Engineer: The target is an HxlR-family transcriptional regulator from Bacillales: MATFLYQDRTFECPVQLSMNVIMGKWKVLVLWHVLRRPRRYGELKRLIQGISHKVLAETLKSLEEDGFLLRIDFHENPPHVEYQLTDQGRELEPVLLALQQWGMRYKTESLT

The starting design is an antibody Fv: VH: EVQLVESGGGLIQPGGSLRLSCAASGLTIRDHYMSWVRQAPGKGLEWVSVILYSGITLYADSVKGRFTISRDNSKNTLYLQMNSLRAEDTAVYYCARLPYPRGSWGQGTLVTVSS VL: DIQMTQSPSSLSASVGDRVTITCQASQDIFDFLNWYQQKPGKAPKLLIYDADILDTGVPSRFSGSGSGTDFTFTISSLQPEDIATYYCQQDLVFPWTFGQGTRLEIK

Co-folded model of the target and the binder:
């Protein structure tokens, strides 16, 4: 089977590359919640059960550095900071919606 | 401040067409899910349509094939083209940023479909 | 489609009473449930999102609870300005759907 190289890693198909770029242990959950609307840190911590403060902060930083999230500081008292999708992050919309729709069908039909 | 101002409502006969507009200020409509929600007189709220970030449009079954949501990002304006109108389409039509905190709804525009 | 069923359809209560409205989803919607207040002649106003988070500026007498399919909206001490129709709404999957509404009146 033919393979291809991207950023010094070997991939067999474009779907594998997509999974490698956007799928981390917690990245998809953060992206999915922020897709719906901008989120504060505390909202994400509550919505993503089992994530530690350290891991959430690292995940957010990673998504910012990868160009999917934008951290917006409104410079208010008390502090008001939100995370929203960048234009690149918004390009994931059809992918995340398809995953959600398939997951809901799977839950209904297979897991009852 | 965020403002959503609907216009284009009125009285129309069954089978007719209307185009609703929603002028937005204080937000950039391309960056949000923008919806139309309607409310028949004395009735509850019904979601009608949404336009997503990518331009994907989705519709309630009751309006599918007759209504078209669109946006003009250069004018920061959302539209709802309503064709083949029926008496049951009579409602106040709201433009709304859903799902979003802090109440991003317009005040509504009345559409009456009557002989 | 996910149907949202509210109970009761209407309710009368006295100032100071505890008011409870329920909302039931036809399938699991996790925490993706919002509560709106609509006063006569006005656009709806969001009170609670994600089942239990109060929107900015919403008085603390309002609260929400529940997850999955069964949700509860509570006014701990009813005030005269709370006369309105209240709607639940799911925003997990399209089409987004509202409950039929609960009309609240003061005795």
């Amino acid at each position: 089977m033919a393979t291809f190289l991207y950023q010094d890693r070997t991939f067999e198909c474009p779907v594998q590359l997509s999974m490698n770029v956007i799928m981390g242990k917690w990245k998809v959950l953060v992206l999915w919640h922020v897709l719906r609307r901008p989120r504060r840190y505390g909202e994400l911590k509550r919505l993503i059960q089992g994530i530690s403060h350290k891991v959430l902060a690292e995940t957010l930083k990673s998504l910012e550095e990868d160009g999917f999230l934008l951290r917006i500081d409104f410079h208010e008292n008390p502090p008001h900071v939100e995370y929203q999708l960048t234009d690149q992050g918004r390009e994931l919309e059809p992918v995340l919606l398809a995953l959600q729709q398939w997951g809901m069908r799977y839950k209904t039909e297979s897991l009852t | 401040e965020v403002q959503l101002v609907e216009s284009g409502g009125g009285l129309i006969q069954p089978g007719g067409s209307l185009r609703l507009s929603c002028a937005a200020s204080g937000l950039t409509i391309r960056d949000h899910y923008m919806s139309w929600v309607r409310q028949a007189p004395g009735k509850g709220l019904e979601w009608v349509s949404v336009i997503l970030y990518s331009g994907i449009t989705l519709y309630a079954d009751s309006v599918k094939g007759r209504f078209t949501i669109s946006r003009d990002n250069s004018k920061n304006t959302l539209y709802l083209q309503m064709n083949s109108l029926r008496a049951e389409d009579t409602a106040v039509y709201y433009c709304a940023r859903l799902p979003y905190p802090r109440g991003s709804w317009g005040q509504g525009t009345l559409v009456t479909v009557s002989s | 489609d996910i149907q949202m069923t509210q109970s009761p359809s209407s309710l009368s209560a006295s100032v100071g009473d505890r008011v409870t409205i329920t909302c039931q989803a036809s399938q699991d919607i996790f925490d993706f449930l919002n509560w709106y207040q609509q006063k006569p002649g006005k656009a709806p106003k969001l009170l609670i999102y994600d089942a239990d988070i109060l929107d900015t500026g919403v008085p603390s007498r309002f609260s929400g609870s529940g997850s999955g399919t069964d949700f509860t909206f509570t006014i701990s001490s009813l005030q005269p300005e709370d006369i309105a129709t209240y709607y639940c709404q799911q925003d997990l999957v399209f089409p987004w759907t509202f409950g039929q509404g609960t009309r609240l009146e003061i005795k």

How does it sit?

Analyst: Every structure and binding effect here is a model's prediction, untested by experiment. Numbering is sequential along each chain; H: and L: mark the heavy and light chains, and unprefixed residues are the target's. Heavy CDR1 and CDR2 lie against the helix bearing Arg90 and Glu93, while CDR3 reaches the Arg37–Pro38 loop. Light-chain aspartates pair with Arg36, Arg37, Arg39, Arg46 and Lys107.

Engineer: What does H:Arg30→His + L:Leu92→Ile do?

Analyst: H:Arg30 has no stable partner. L:Leu92, in CDR3, rests on Trp32 and Met104, its backbone hydrogen-bonding to Arg36 and Gln100. Predicted affinity is essentially unchanged. Histidine finds no partner either, and isoleucine keeps Met104 and Gln100, which may suffice. Neither edit is kept.

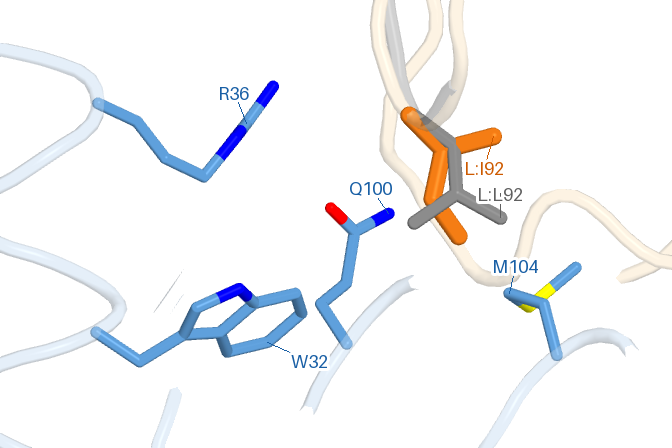
L:Leu92→Ile beside Trp32, Arg36, Gln100 and Met104, with the old side chain gray, the new one orange and target residues blue. Each close-up shows one of several predicted models, with close polar atoms joined by dashes; only those that persist from model to model count as bonds in the text.

Engineer: And H:Pro101→Asp?

Analyst: This CDR3 proline leans on Arg37. The predicted effect is neutral. Aspartate makes no lasting contact, and L:Asp50 loses its salt bridge to Arg37, so a nearby acid does not guarantee an ion pair.

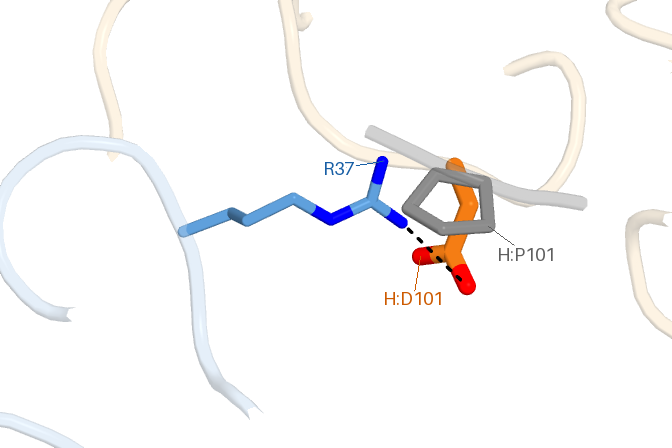
H:Pro101→Asp near Arg37.

Engineer: What about H:Asp31→Glu + H:Tyr53→Leu?

Analyst: H:Asp31 pairs with Arg90, close to the like-charged Asp87. H:Tyr53 lies against Leu35, Arg90 and Glu93, hydrogen-bonding to Leu35's backbone and, through its own backbone, to Glu93. The calculation shows no real preference. Glutamate only grazes Gln84 and Arg90, and leucine gives up Leu35. New packing of H:His32 on Pro38 may compensate.

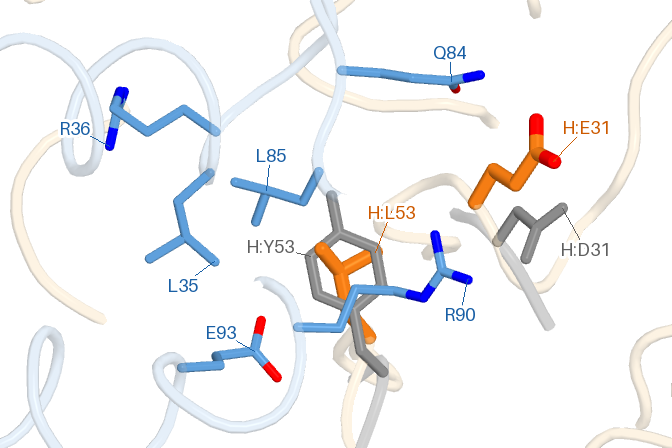
H:Tyr53→Leu and H:Asp31→Glu among Leu35, Gln84, Arg90 and Glu93.

Engineer: How does H:Tyr33→Leu + L:Asp91→Asn fare?

Analyst: H:Tyr33, in CDR1, packs against and hydrogen-bonds to Glu93. L:Asp91, in CDR3, holds Arg36 by a salt bridge and a backbone hydrogen bond. The mutant is strongly disfavored by the calculation, and no reliable binding mode emerges. Leucine's side chain cannot hydrogen-bond and asparagine is uncharged; either loss could be responsible.

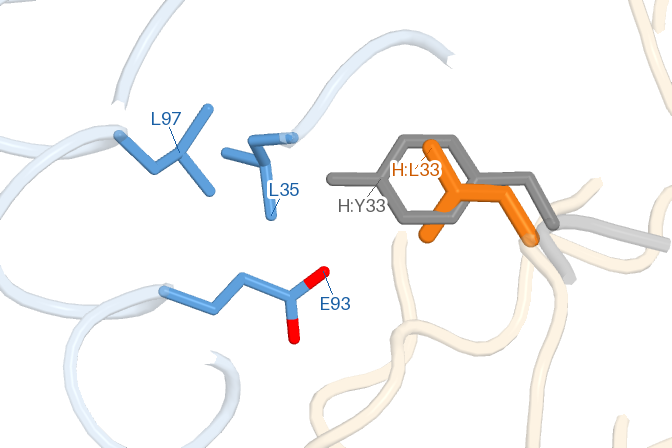
H:Tyr33→Leu with Leu35, Glu93 and Leu97.

Engineer: And H:Tyr33→Trp + L:Phe32→Ile?

Analyst: The tyrosine again starts on Glu93, while L:Phe32, in CDR1, covers Trp32, His33 and Arg36. This pair is predicted to boost binding and becomes the working design. Tryptophan retains the Glu93 hydrogen bond and reaches Leu35. Isoleucine touches only Arg36, which H:Pro99 now meets too. A larger ring that still donates a hydrogen bond plausibly helps, though the edits cannot be credited separately.

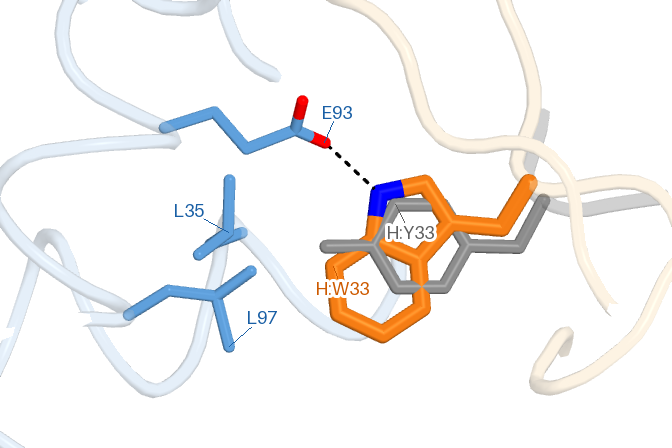
H:Tyr33→Trp with Leu35, Glu93 and Leu97.

Engineer: What happens with H:Ser54→Thr + L:Asp52→Phe?

Analyst: Both are CDR2 positions. The serine hydrogen-bonds to Glu93 and touches Pro94; the aspartate pairs with Arg46. Predicted affinity is higher, so both edits carry forward. Threonine preserves the hydrogen bonding and packs against Glu93, while phenylalanine lies on Arg46 and Leu47. Added nonpolar contact at either site may outweigh the light chain's lost polar links to Arg46.

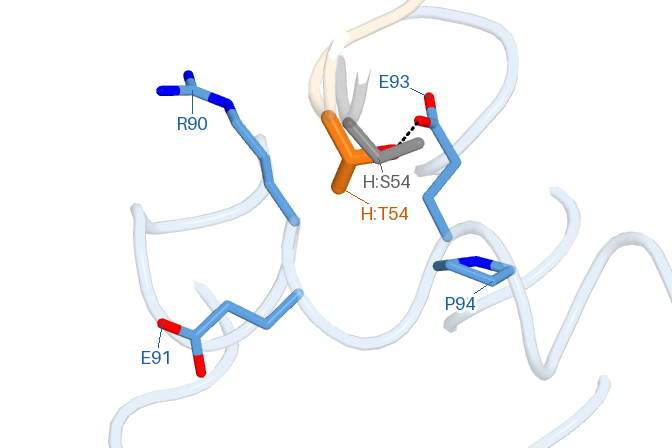
H:Ser54→Thr beside Arg90, Glu93 and Pro94.

Engineer: What about H:Tyr100→Arg + L:Tyr49→Arg?

Analyst: H:Tyr100 rests on Pro38. L:Tyr49, a framework residue, sits against Arg37 and Glu43, hydrogen-bonding to the latter. The pair is expected to reduce affinity sharply. H:Arg100 still reaches Pro38, and L:Arg49 pairs with Glu43 but lands near Arg37 and Arg39. Repulsion is a likely contributor, and H:Pro101 also loses its hold on the loop.

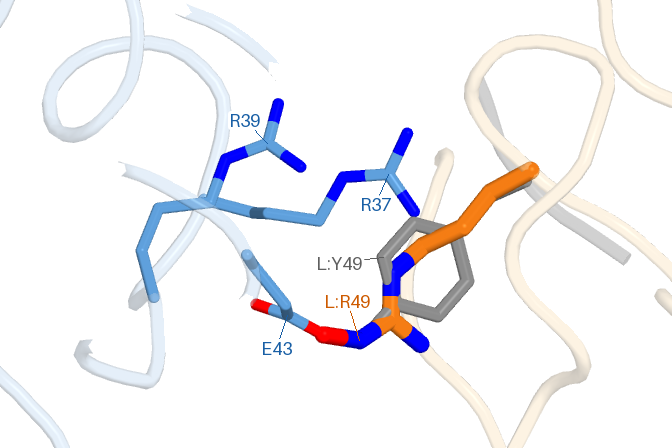
L:Tyr49→Arg among Arg37, Arg39 and Glu43.

Engineer: And H:Leu58→Pro?

Analyst: This CDR2 leucine has no persistent target contact. The predicted effect is positive, and proline joins the working design. It makes no steady contact either, and H:Tyr53 loses its hydrogen bond to Leu35. The contacts do not explain the gain.

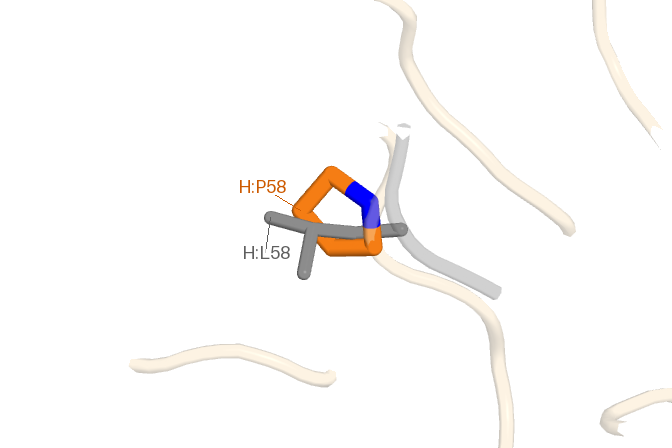
H:Leu58→Pro, with no target residue near enough to show.

Engineer: How about H:Leu52→Trp + L:Gln27→Arg?

Analyst: H:Leu52, in CDR2, sits against Glu93; L:Gln27, in CDR1, has no regular partner. Predicted affinity is much lower. Tryptophan extends to Leu97, and arginine just brushes Thr108. The ring may be too bulky here, or the added charge unwelcome.

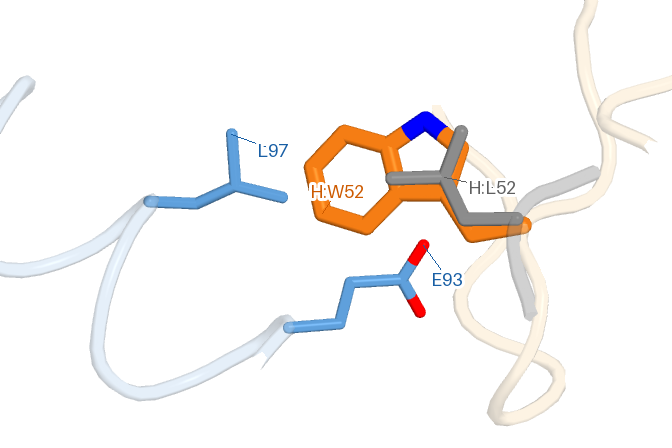
H:Leu52→Trp beside Glu93 and Leu97.

Engineer: What does H:Ile56→His do?

Analyst: The isoleucine, also in CDR2, touches Pro94. Binding is predicted to stay about level. Histidine lets go of Pro94, suggesting that contact contributes little. The working design stands.

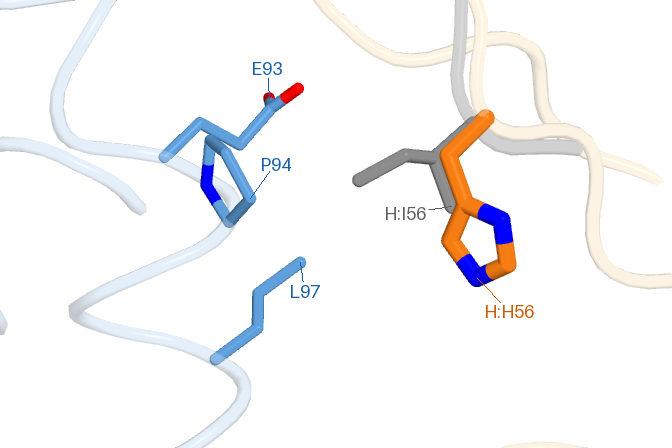
H:Ile56→His near Glu93, Pro94 and Leu97.

Engineer: And H:Tyr53→Arg + L:Thr56→Ile?

Analyst: The tyrosine still lies on Leu35, Arg90 and Glu93, and the CDR2 threonine skims Arg40. This mutant is predicted to diminish binding. Isoleucine likewise only skims Arg40. Arginine gains a salt bridge to Glu93 and a hydrogen bond to Leu35's backbone, but crowds Arg90 with like charge. That may explain why it fares worse than the mutant with neutral leucine here.

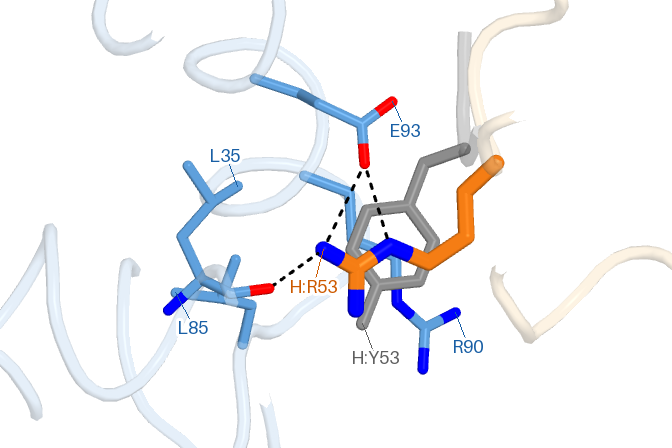
H:Tyr53→Arg among Leu35, Arg90 and Glu93.

Engineer: What about L:Ile53→His?

Analyst: This CDR2 residue now packs against Glu43. The predicted effect is negative. Histidine keeps that contact and hydrogen-bonds to Arg46, which also gains a salt bridge from L:Asp31. However, L:Phe52 leaves Leu47 and H:Pro101 leaves Pro38, so the polar gains apparently do not repay the lost packing.

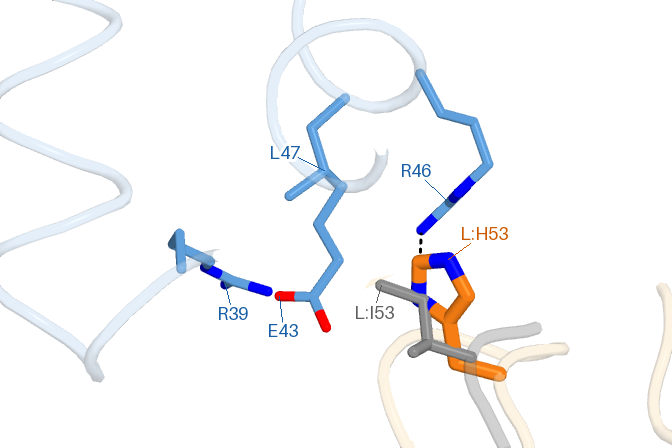
L:Ile53→His among Arg39, Glu43, Arg46 and Leu47.

Engineer: And L:Phe30→Trp + L:Phe52→Ile?

Analyst: L:Phe30, in CDR1, lies along Lys107, and L:Phe52 covers Arg46 and Leu47. Predicted affinity holds roughly steady. Tryptophan adds Met104 while isoleucine drops Leu47; the changes may cancel, or both may be minor. Neither is adopted.

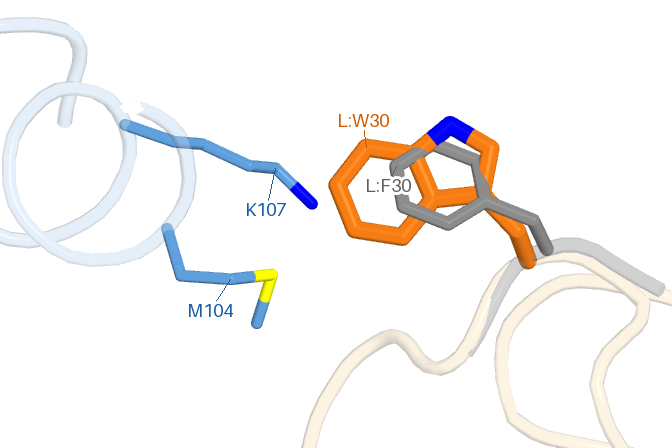
L:Phe30→Trp beside Met104 and Lys107.

Engineer: How does H:Tyr100→Leu + L:Ile53→Val fare?

Analyst: The originals rest on Pro38 and Glu43, respectively. The calculation disfavors this pair. Leucine merely brushes Arg37, valine brushes Arg46, and H:Pro101 comes off Pro38. Both smaller side chains seem to fall short of their former partners.

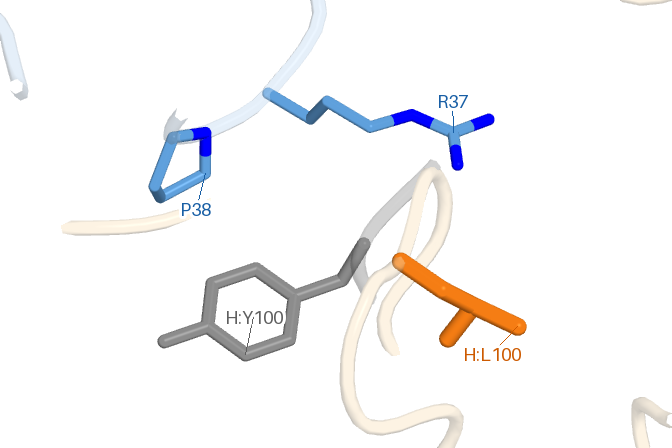
H:Tyr100→Leu near Arg37 and Pro38.

Engineer: What about H:Leu52→Tyr alone?

Analyst: The leucine's partner is Glu93. This edit is expected to reduce affinity. Like tryptophan, tyrosine reaches Leu97 as well, and H:Trp33 now touches Arg36. More contact brings no benefit, perhaps because a large ring disturbs how the neighboring residues sit.

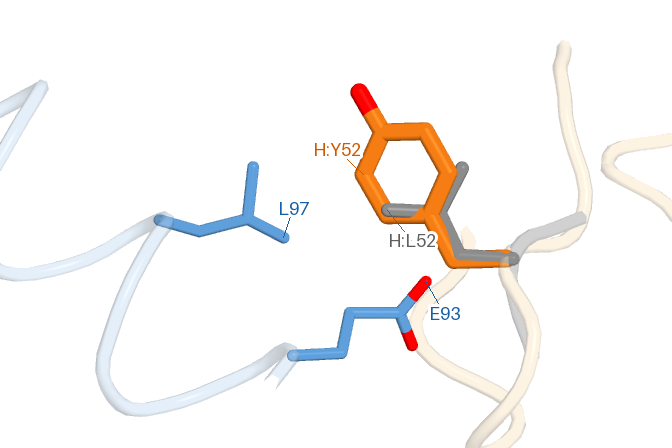
H:Leu52→Tyr beside Glu93 and Leu97.

Engineer: And H:Leu52→Tyr + H:Tyr100→Asn?

Analyst: These start on Glu93 and Pro38. Predicted affinity is lower than the working design's. H:Tyr52 again spans Glu93 and Leu97, asparagine hardly reaches Arg37 or Pro38, and H:Pro101 loses Pro38. Since H:Tyr52 is disfavored alone, asparagine's share is unclear.

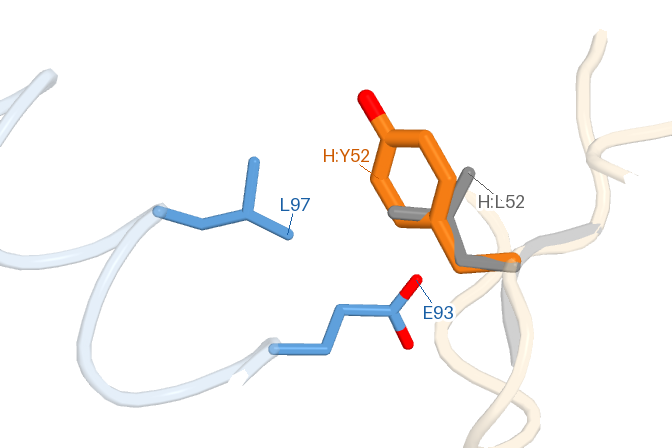
H:Leu52→Tyr from the paired mutant, with Glu93 and Leu97.

Engineer: What happens with H:Leu52→Asn + L:Asp91→Tyr?

Analyst: H:Leu52 lies on Glu93, and L:Asp91 now forms salt bridges with both Arg36 and Arg37. The predicted effect is severely negative, with no dependable placement on the target. Losing the acid is a plausible cause, as in the L:Asn91 mutant, but a small polar residue at H:52 may also hurt.

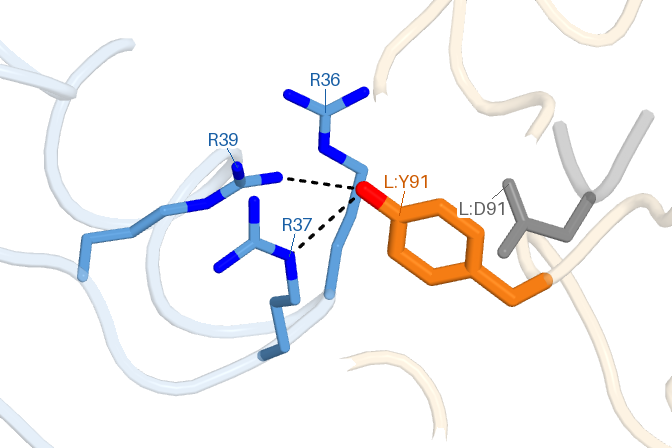
L:Asp91→Tyr with Arg36, Arg37 and Arg39.

Engineer: And L:Asp28→Tyr + L:Asp91→Tyr?

Analyst: L:Asp28, in CDR1, pairs with Lys107, and L:Asp91 with Arg36 and Arg37. This is predicted to diminish binding greatly. The tyrosines pack against Lys107 and Arg36, but the salt bridges vanish, as does the one from H:Arg102 to Glu82. Packing seems a poor substitute for charge here.

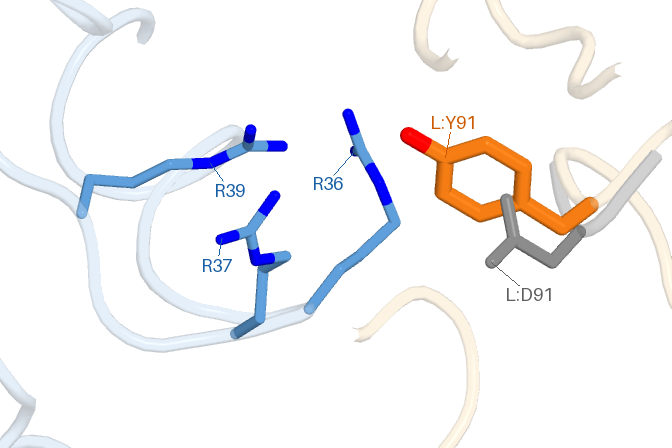
L:Asp91→Tyr from the double-tyrosine mutant, near Arg36, Arg37 and Arg39.

Engineer: Which design comes out best overall?

Analyst: The one carrying H:Tyr33→Trp + H:Ser54→Thr + H:Leu58→Pro + L:Phe32→Ile + L:Asp52→Phe. Its predicted affinity is far higher than the starting design's, and its interface is modelled with confidence.

Its sequence is: VH: EVQLVESGGGLIQPGGSLRLSCAASGLTIRDHWMSWVRQAPGKGLEWVSVILYTGITPYADSVKGRFTISRDNSKNTLYLQMNSLRAEDTAVYYCARLPYPRGSWGQGTLVTVSS VL: DIQMTQSPSSLSASVGDRVTITCQASQDIFDILNWYQQKPGKAPKLLIYDAFILDTGVPSRFSGSGSGTDFTFTISSLQPEDIATYYCQQDLVFPWTFGQGTRLEIK

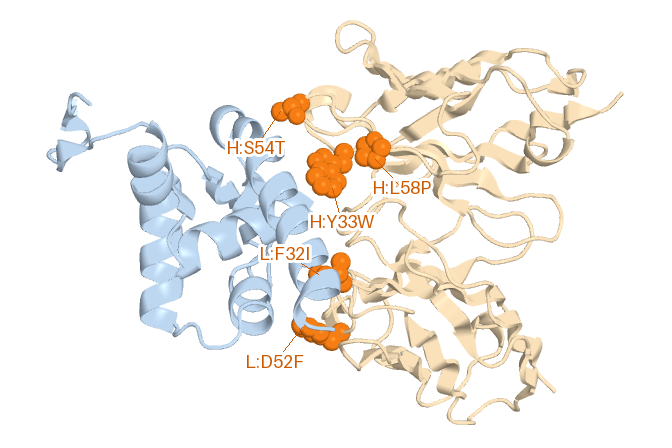
The final complex, with the target pale blue, the binder pale orange and side chains that differ from the start as orange spheres.

Engineer: So what does this target want from a binder?

Analyst: The predictions favor acids facing its basic residues: L:Asp91 at Arg36 and Arg37, L:Asp50 at Arg37 and Arg39, and L:Asp28 at Lys107. Every mutant lacking L:Asp91 is heavily disfavored, although each carries another edit.

Around Glu93, they favor neutral side chains that pack or donate hydrogen bonds: H:Trp33, H:Tyr53 and H:Thr54, with a medium-sized aliphatic residue at H:52. They also favor keeping H:Tyr100 on Pro38, L:Tyr49 and L:Ile53 on Glu43, and a nonpolar L:52 over Arg46. Proline is preferred to leucine at H:58, for reasons the contacts leave open.

The calculation argues against large rings at H:52, arginines placed beside the target's own, and trading snug packing for extra polar contacts.